# Mutating a nanobody against ribosomal protein L7AE

The target is LSU ribosomal protein L7AE from Bacillota, a member of a family of small RNA-binding proteins.

Target sequence: MAIDKLATATEKTVGFKQTKKAIEKGKAKLVFLAKDADDHIFNPLLELCQQKGVVYEIVDTMEQLGKASGIQVGAAAAAVIEE

The starting binder is a 115-residue nanobody: EVQLVESGGGLVQAGESLRLSCAASGSISRLASMGWYRQPPGKQREGVAAISFRGTTVYAESVKGRFAISKANAKNTVYLQMNSLRPEDTAVYYCKVDYGRSEYWGQGTQVTVSS

Here is the predicted structure of the unmutated complex.
């Protein structure tokens, strides 16, 4: 899964705020968005990915994304950072 | 509503090349993110390469420099050029399209690389 990159990344963001900033600053290499995330979280991030031309991937659930991000709670969004 | 058809898989020897194609049909915005995944025997499906609608690419570390993803927007088709193939590249390769809040998967095409 492309989500493997998230699990093994040395630099990543987890959560709406960090991920949004990374996309805005052009630091996000690959963005993950949870399908079941709140529209107020999902839609702005999707739109931002499209505006910036960032590769994004839809993940089935926040639970899956949280686990791949190495946290014990769900995550609505995450990104792999490239320096 | 989106259908994906992969082609181009097969049996090759190590060091050879293959080119995979994935044609998307149905209602799809050119804003979709497209990519290739693979599932090696007995392992979980893993990402291989992805391309944004603007042409930005991402690759798995294991394929960088050997594989190249590209697309033909007019044909709604994404390609994966696989060079310098190795036995560990053996897998079922899947095309994936992320469009809006939905993801779409192809049926998969087998690539087998013998030593």
């Amino acid at each position: 899964m492309a989500i493997d990159k998230l699990a093994t990344a040395t630099e990543k963001t987890v959560g709406f705020k960090q991920t949004k900033k990374a996309i805005e600053k052009g630091k996000a290499k690959l963005v993950f968005l949870a399908k079941d995330a709140d529209d107020h979280i999902f839609n702005p991030l999707l739109e931002l990915c499209q505006q910036k031309g960032v590769v994004y991937e839809i993940v089935d659930t926040m639970e899956q994304l949280g686990k791949a991000s190495g946290i014990q709670v769900g995550a609505a969004a995450a990104a792999v950072i490239e320096e | 509503e989106v259908q994906l058809v992969e082609s181009g898989g097969g049996l090759v020897q190590a060091g050879e090349s293959l080119r995979l194609s994935c044609a998307a049909s149905g209602s799809i915005s050119r804003l979709a993110s497209m990519g290739w995944y693979r599932q090696p025997p007995g392992k979980q499906r893993e990402g291989v390469a992805a391309i944004s609608f603007r042409g930005t690419t991402v690759y798995a570390e294991s394929v960088k420099g050997r594989f190249a993803i590209s697309k033909a927007n007019a044909k709604n088709t994404v390609y994966l050029q696989m060079n310098s193939l190795r036995p560990e590249d053996t897998a079922v390769y899947y095309c994936k399209v992320d469009y809006g809040r939905s993801e779409y998967w192809g049926q998969g095409t087998q690539v087998t690389v013998s030593s």

The site centres on the target strand Y56 to I58 and the loop before it, G53 to V55. Around them lie a helix carrying F42 and Q50, the K35 to A37 loop and the N-terminus. Numbering runs sequentially along each chain, without an antibody scheme.

Nothing here is measured: every structure and every effect on binding is a model's prediction. A script picks mutations in the nanobody, and each variant is built on and compared with the incumbent, the best design so far.

## R54L

In CDR2, R54 hydrogen-bonds to the backbone of target Q51 and rests against target G53. Is R54L beneficial, detrimental or neutral?

Neutral, the model predicts, so the incumbent stays. Leucine keeps the G53 contact and loses the hydrogen bond, which apparently contributes little.

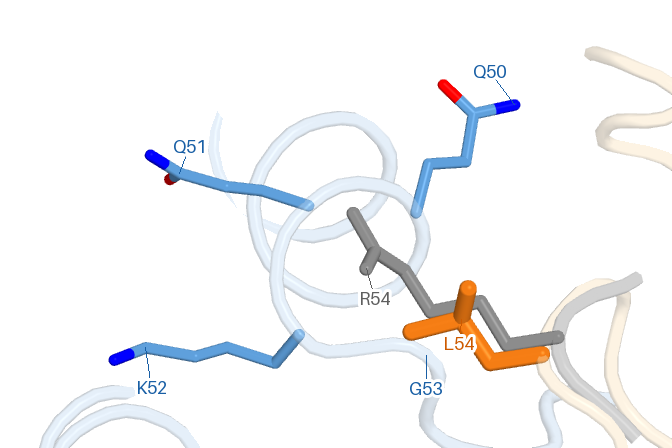
R54L beside target Q51 and G53, with the old side chain gray, the new one orange and target residues blue. Only one of the repeated predictions is pictured each time, with dashes for its possible hydrogen bonds; the text counts only contacts that most of the models share.

## A50D and F53Y

Also in CDR2, A50 grazes target V55 and F53 leans on target Q50. Is this pair an upgrade?

No, it is a predicted downgrade, and the model cannot place the binder reliably. A charge beside a hydrophobic valine may be costly, though the larger ring could also be responsible.

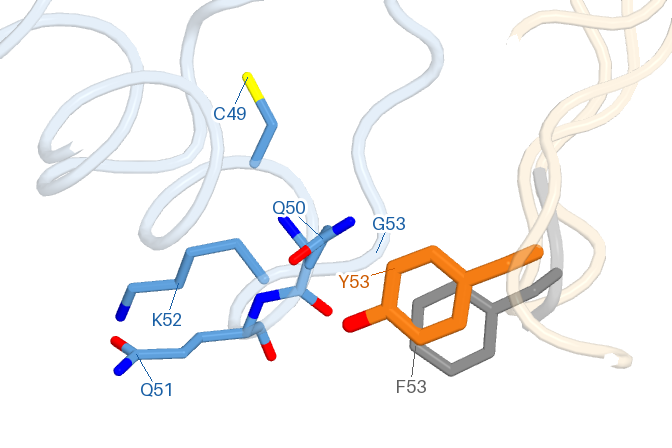
F53Y near target Q50, overlaid on the earlier design's pose.

## S52N and D98E

S52 in CDR2 hydrogen-bonds to target G53's backbone and touches V55. D98 in CDR3 lies along target Y56 to I58, bonding to the backbone at Y56 and I58. Do these mutations weaken binding?

Yes, predicted binding is weaker, with no dependable pose. Both side chains grow, perhaps crowding places where the chains run close together.

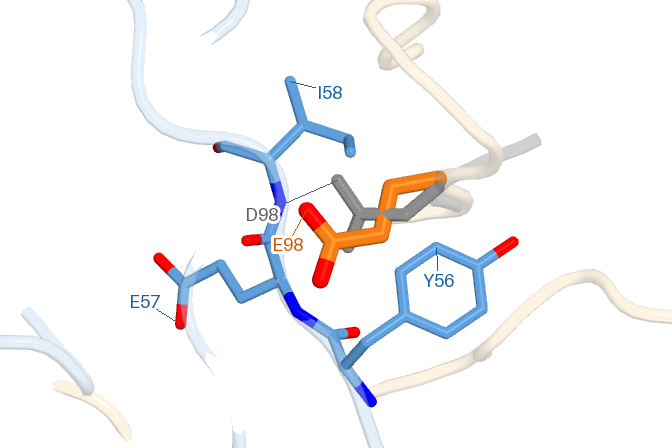
D98E beside target Y56, E57 and I58, overlaid on the earlier pose.

## I51R, Y59E and R101M

In CDR2, I51 brushes target V55 and Y59's backbone bonds to target K5. R101 in CDR3 forms a salt bridge with target D39, hydrogen-bonds to the K35 and A37 backbone, and lies against K35 and F42. Does this trio help, hurt or do neither?

It hurts in the prediction, leaving the placement uncertain. Methionine cannot reproduce arginine's polar contacts, but the two new CDR2 charges are also suspects.

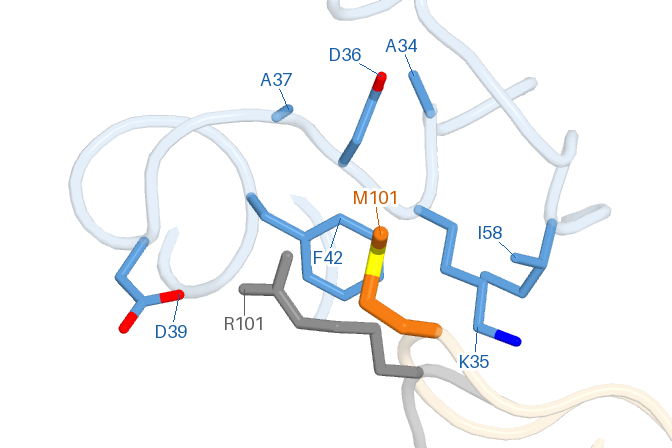
R101M near target K35, D39 and F42, overlaid on the earlier pose.

## R54N

R54 still meets target Q51's backbone and G53. Is a short, polar asparagine an upgrade?

No, it is a predicted sideways move, and arginine stays. Like leucine, N54 keeps only the G53 contact, suggesting that side-chain chemistry matters little here.

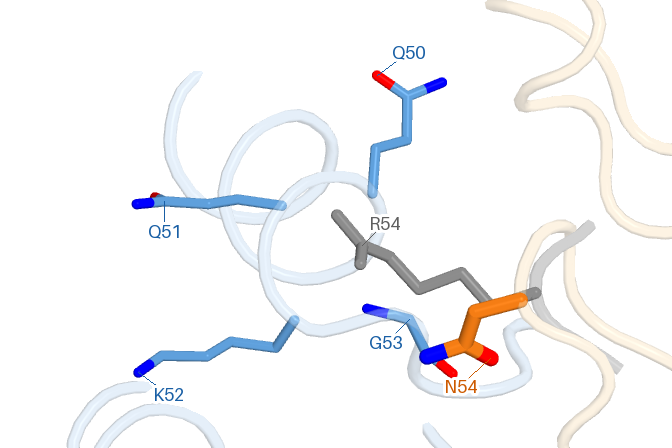
R54N beside target Q51 and G53.

## R54K and D98N

This variant changes both R54, next to target Q51 and G53, and D98, along the target's Y56 to I58 strand. Does it bind more weakly?

It is actually predicted to bind more strongly, and becomes the incumbent. K54 touches target K52 and G53. N98 hydrogen-bonds with target Y56's backbone and rests against that residue, though the I58 contacts go and framework Y37 loses some packing. Removing a negative charge beside target E57 is a plausible explanation, but this variant cannot separate the mutations.

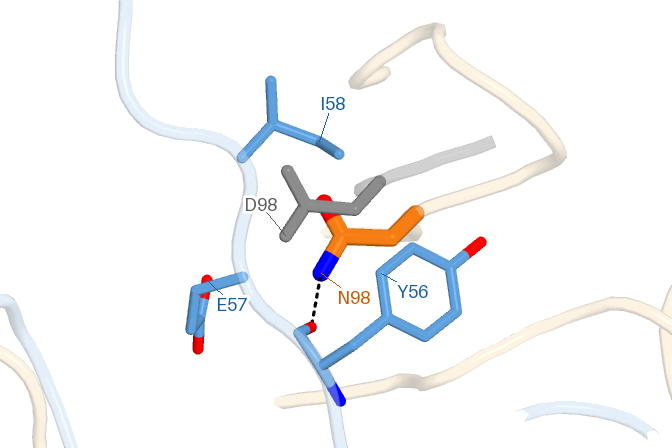
D98N against target Y56, E57 and I58.

## F53N

In the new incumbent, F53 lies against target Q50 and G53. Is F53N beneficial, detrimental or neutral?

Beneficial, by prediction, and it is carried forward. N53 still touches Q50 and adds a hydrogen bond to its backbone. Meanwhile R101 gains packing with target K35, and K54 leaves target K52. Carbonyls at the end of a helix often lack partners, so a small donor probably suits this spot better than a ring.

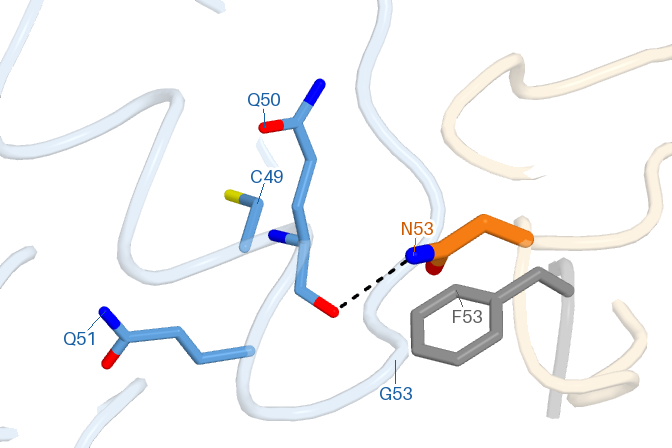
F53N beside target Q50 and G53.

## L31M and N53Y

L31 in CDR1 touches target Q50, while N53 bonds to that residue's backbone. Is this pair an upgrade on the incumbent?

No, it is a large predicted downgrade. M31 still reaches Q50, but Y53 finds no lasting partner, and R101 loses its packing with target K35. Losing asparagine's hydrogen bond is a likely cause, although methionine may contribute.

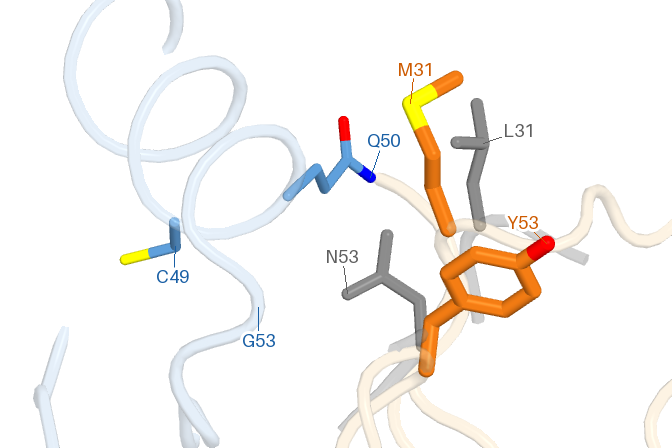
N53Y and L31M around target Q50 and G53.

## N98K and R101Q

N98 now hydrogen-bonds with target Y56 and E57, while R101 engages target K35, A37, D39 and F42. Does replacing both weaken the binder?

Yes, predicted binding is far weaker, and no trustworthy pose emerges. Lysine may be too long to lie along the strand, and glutamine has no charge to offer D39.

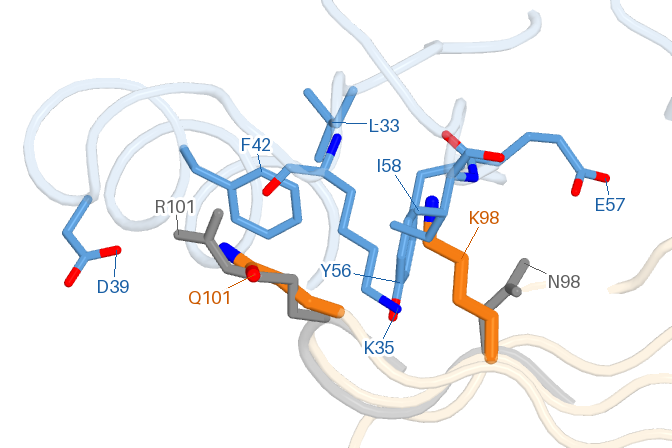
R101Q and N98K near target D39, F42 and Y56, overlaid on the earlier pose.

## S52D, V58P and R101K

S52 nestles against target G53 to V55, CDR2's V58 touches target M1, K29 and V55, and R101 pairs with target D39. Is this set helpful, harmful or neutral?

Very harmful, the model predicts, and the docking is unresolved. Aspartate may clash with backbone carbonyls, proline may distort the binder's strand, and lysine keeps the charge without arginine's broad hydrogen-bonding head. Any could be responsible.

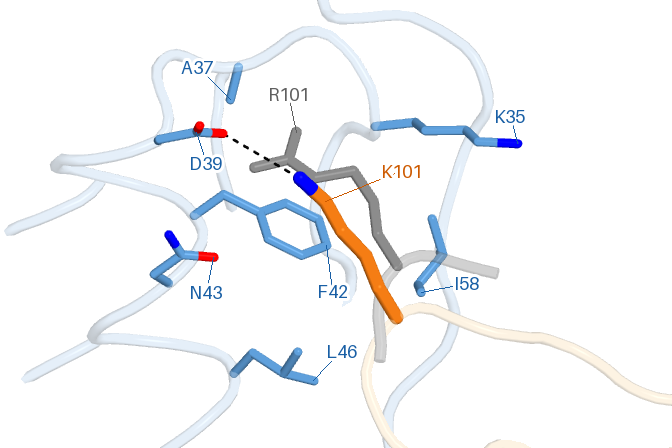
R101K near target K35, A37, D39 and F42.

## G100Y and R101Y

In CDR3, G100's backbone bonds to target Y56, and R101 reaches target D39 and F42. Are two tyrosines an upgrade?

No, they are a steep predicted downgrade, without a reliable pose. The salt bridge becomes impossible, and two rings may be hard to accommodate in this turn.

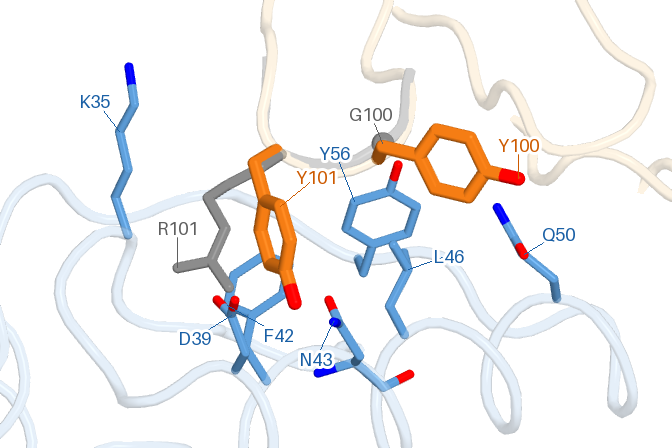
R101Y and G100Y near target D39, F42 and Y56, overlaid on the earlier pose.

## R30S, S33T and Y99Q

In CDR1, R30 has no persistent target contact and S33 touches target Y56. Y99 in CDR3 only skims Y56. Does this variant bind more weakly?

No, predicted binding is stronger, and all three mutations join the incumbent. T33 touches target V55 as well as Y56, while S30 stays clear and Q99 remains marginal. Threonine's extra methyl may improve the fit, but its effect is not isolated.

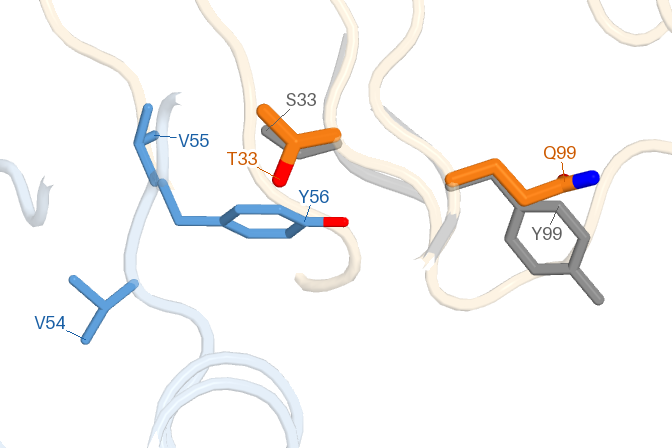
S33T and Y99Q near target V55 and Y56.

## I51S and N98S

I51 sits at the fringe of target V55, and N98 bonds with target Y56 and E57. Are two serines beneficial, detrimental or neutral?

Strongly detrimental, in the prediction. S51 remains peripheral, and S98 touches Y56 without asparagine's hydrogen bonds. Binder T33 and G100 also lose their Y56 contacts, although E103 gains a bond to target I58's backbone. Serine may be too short to secure the strand, and removing isoleucine could loosen the nanobody's own packing.

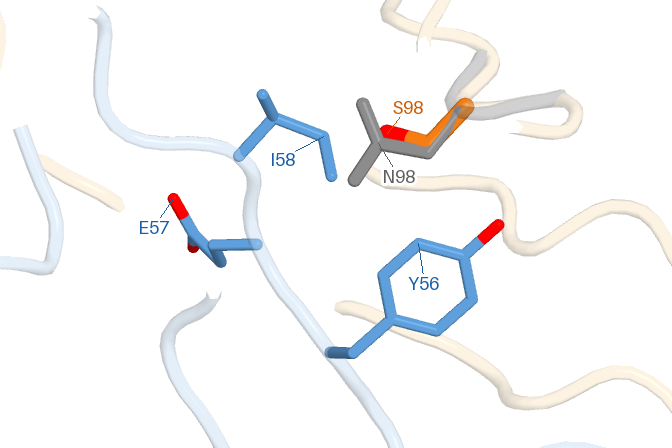
N98S beside target Y56, E57 and I58.

## K54R and G100E

In the incumbent, K54 bonds to target Q51's backbone and touches G53, while G100's backbone bonds to target Y56. Is this pair an upgrade?

No, it is a predicted sideways move, and is not kept. R54 and E100 preserve those contacts. Position 100 binds through its main chain, which may explain why it can accept glutamate.

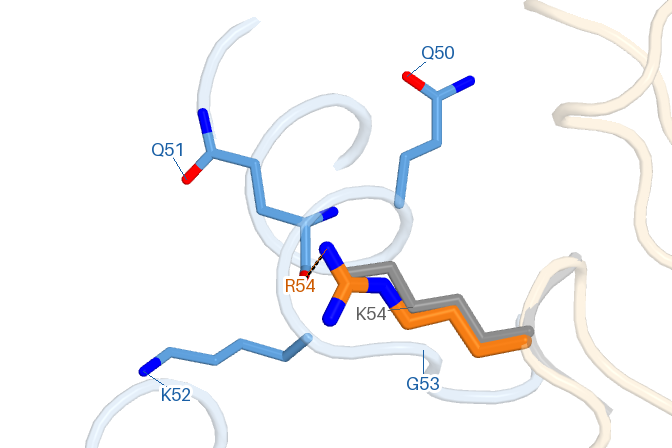
K54R beside target Q51 and G53.

## L31Y and T33P

L31 rests on target Q50, and T33 on target V55 and Y56. Do these CDR1 mutations weaken binding?

Yes, the predicted loss is large. Y31 has no stable contact, and P33 keeps only Y56. Farther away, N98 loses its bond to target E57 and R101 its packing with target K35. A bulky ring or a rigid proline may reshape CDR1 enough to disturb CDR3.

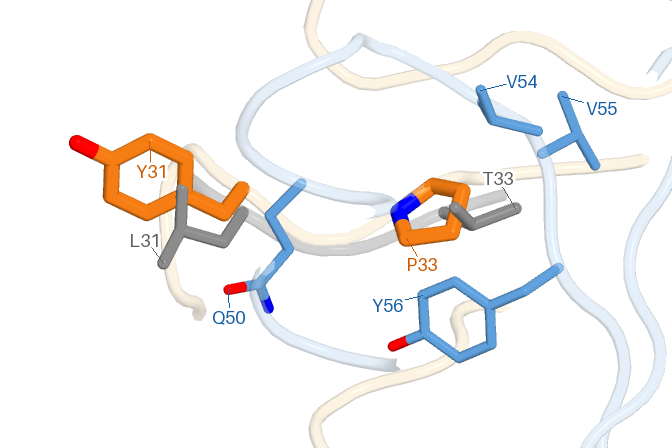
T33P and L31Y near target Q50, V55 and Y56.

## I51N and S52W

I51 makes glancing contact with target V55, while S52 bonds to target G53's backbone and fits against G53 to V55. Does this pair help, hurt or do neither?

It hurts badly in the model, which finds no convincing pose. Tryptophan probably cannot fit serine's space, and a polar residue at 51 may add to the damage.

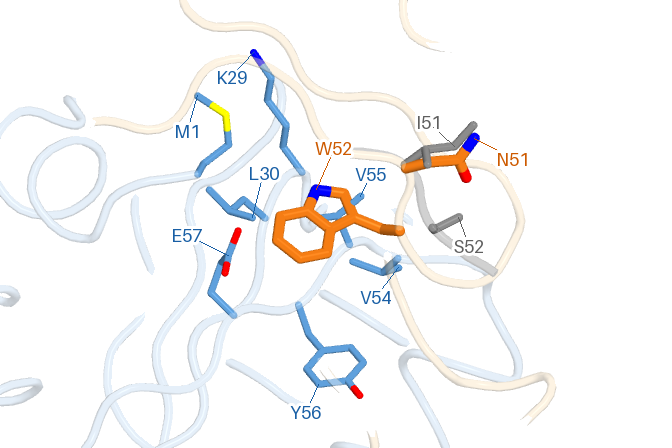
S52W and I51N near target V54 to Y56, overlaid on the earlier pose.

## S52G, N98R and R101F

S52 holds the target's G53 loop, N98 its Y56 and E57, and R101 its region around D39. Is changing all three an upgrade?

No, it is a major predicted downgrade, and the binding mode is uncertain. Glycine lacks serine's hydroxyl, arginine is much longer than asparagine, and phenylalanine cannot form a salt bridge, so several anchors probably fail together.

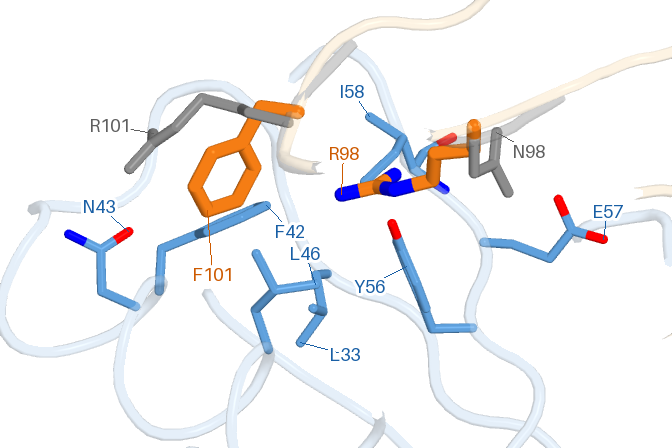
R101F and N98R near target F42, Y56 and E57, overlaid on the earlier pose.

## R101L

R101 combines packing against target K35 and F42 with backbone hydrogen bonds and the D39 salt bridge. Does leucine alone make a weaker binder?

Yes, a far weaker one by prediction. L101 still touches K35 and F42, but the polar contacts vanish, the pose moves and N98 loses its bond to target E57. This single mutation suggests that hydrophobic contact cannot replace arginine's charged head.

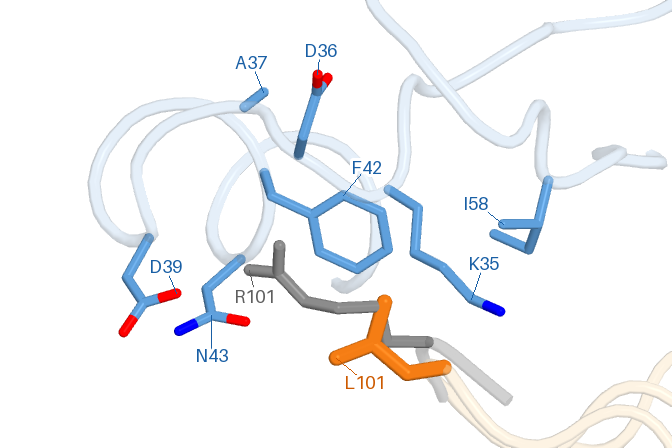
R101L among target K35, A37, D39 and F42.

## K54R

K54 bonds to target Q51's backbone and touches G53. Is restoring arginine on its own beneficial, detrimental or neutral?

Neutral, the model predicts, so lysine stays. Arginine makes the same contacts. This suggests that the earlier gain from R54K with D98N comes mainly from D98N.

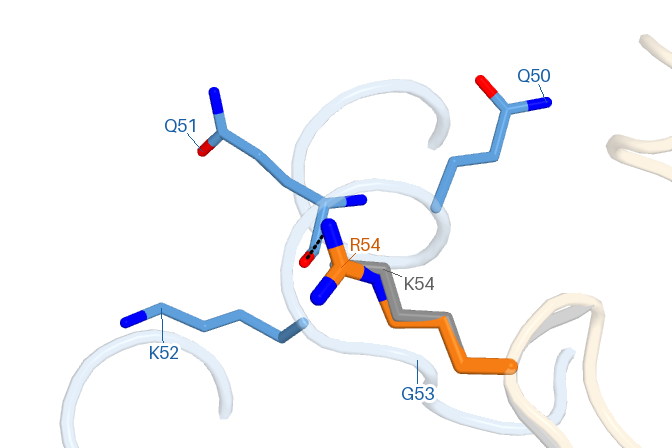
K54R next to target Q50, Q51, K52 and G53.

## The final design

The best design carries R30S, S33T, F53N, R54K, D98N and Y99Q. It is predicted to bind far better than the start, with a confidently modelled interface.

Final sequence: EVQLVESGGGLVQAGESLRLSCAASGSISSLATMGWYRQPPGKQREGVAAISNKGTTVYAESVKGRFAISKANAKNTVYLQMNSLRPEDTAVYYCKVNQGRSEYWGQGTQVTVSS

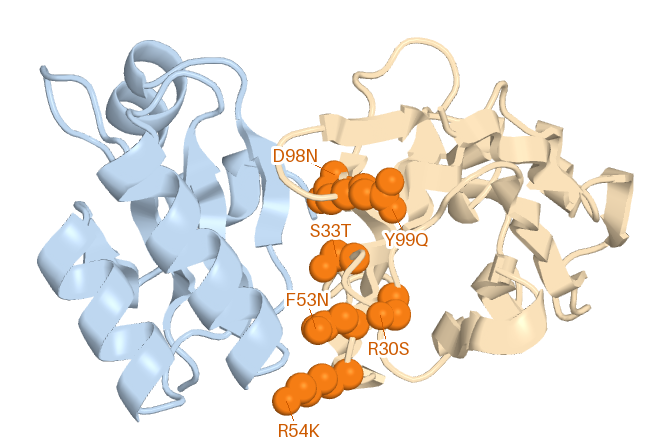
The whole final complex, with the target pale blue, the binder pale orange and side chains that differ from the start as orange spheres.

## What this target wants

The predictions favor polar side chains that meet the target's exposed backbone. On the binder, that means asparagine at 53 for target Q50, and asparagine at 98 for target Y56 and E57, with binder K96 and Y37 also engaging E57. They favor arginine at 101, which reaches target D39, F42 and the K35 to A37 backbone together. Serine at 52 and threonine at 33 fit around target V55, and leucine at 31 covers target Q50, though none is tested alone.

Position 54 is permissive, accepting leucine, asparagine, lysine or arginine. The predictions argue against replacing R101, putting rings at 53, or using acidic, long or very short residues at 98. Variants with proline at 33 or 58, tyrosine at 31, or any change at 51 or 52 also fare worse, but those warnings all come from combined mutations.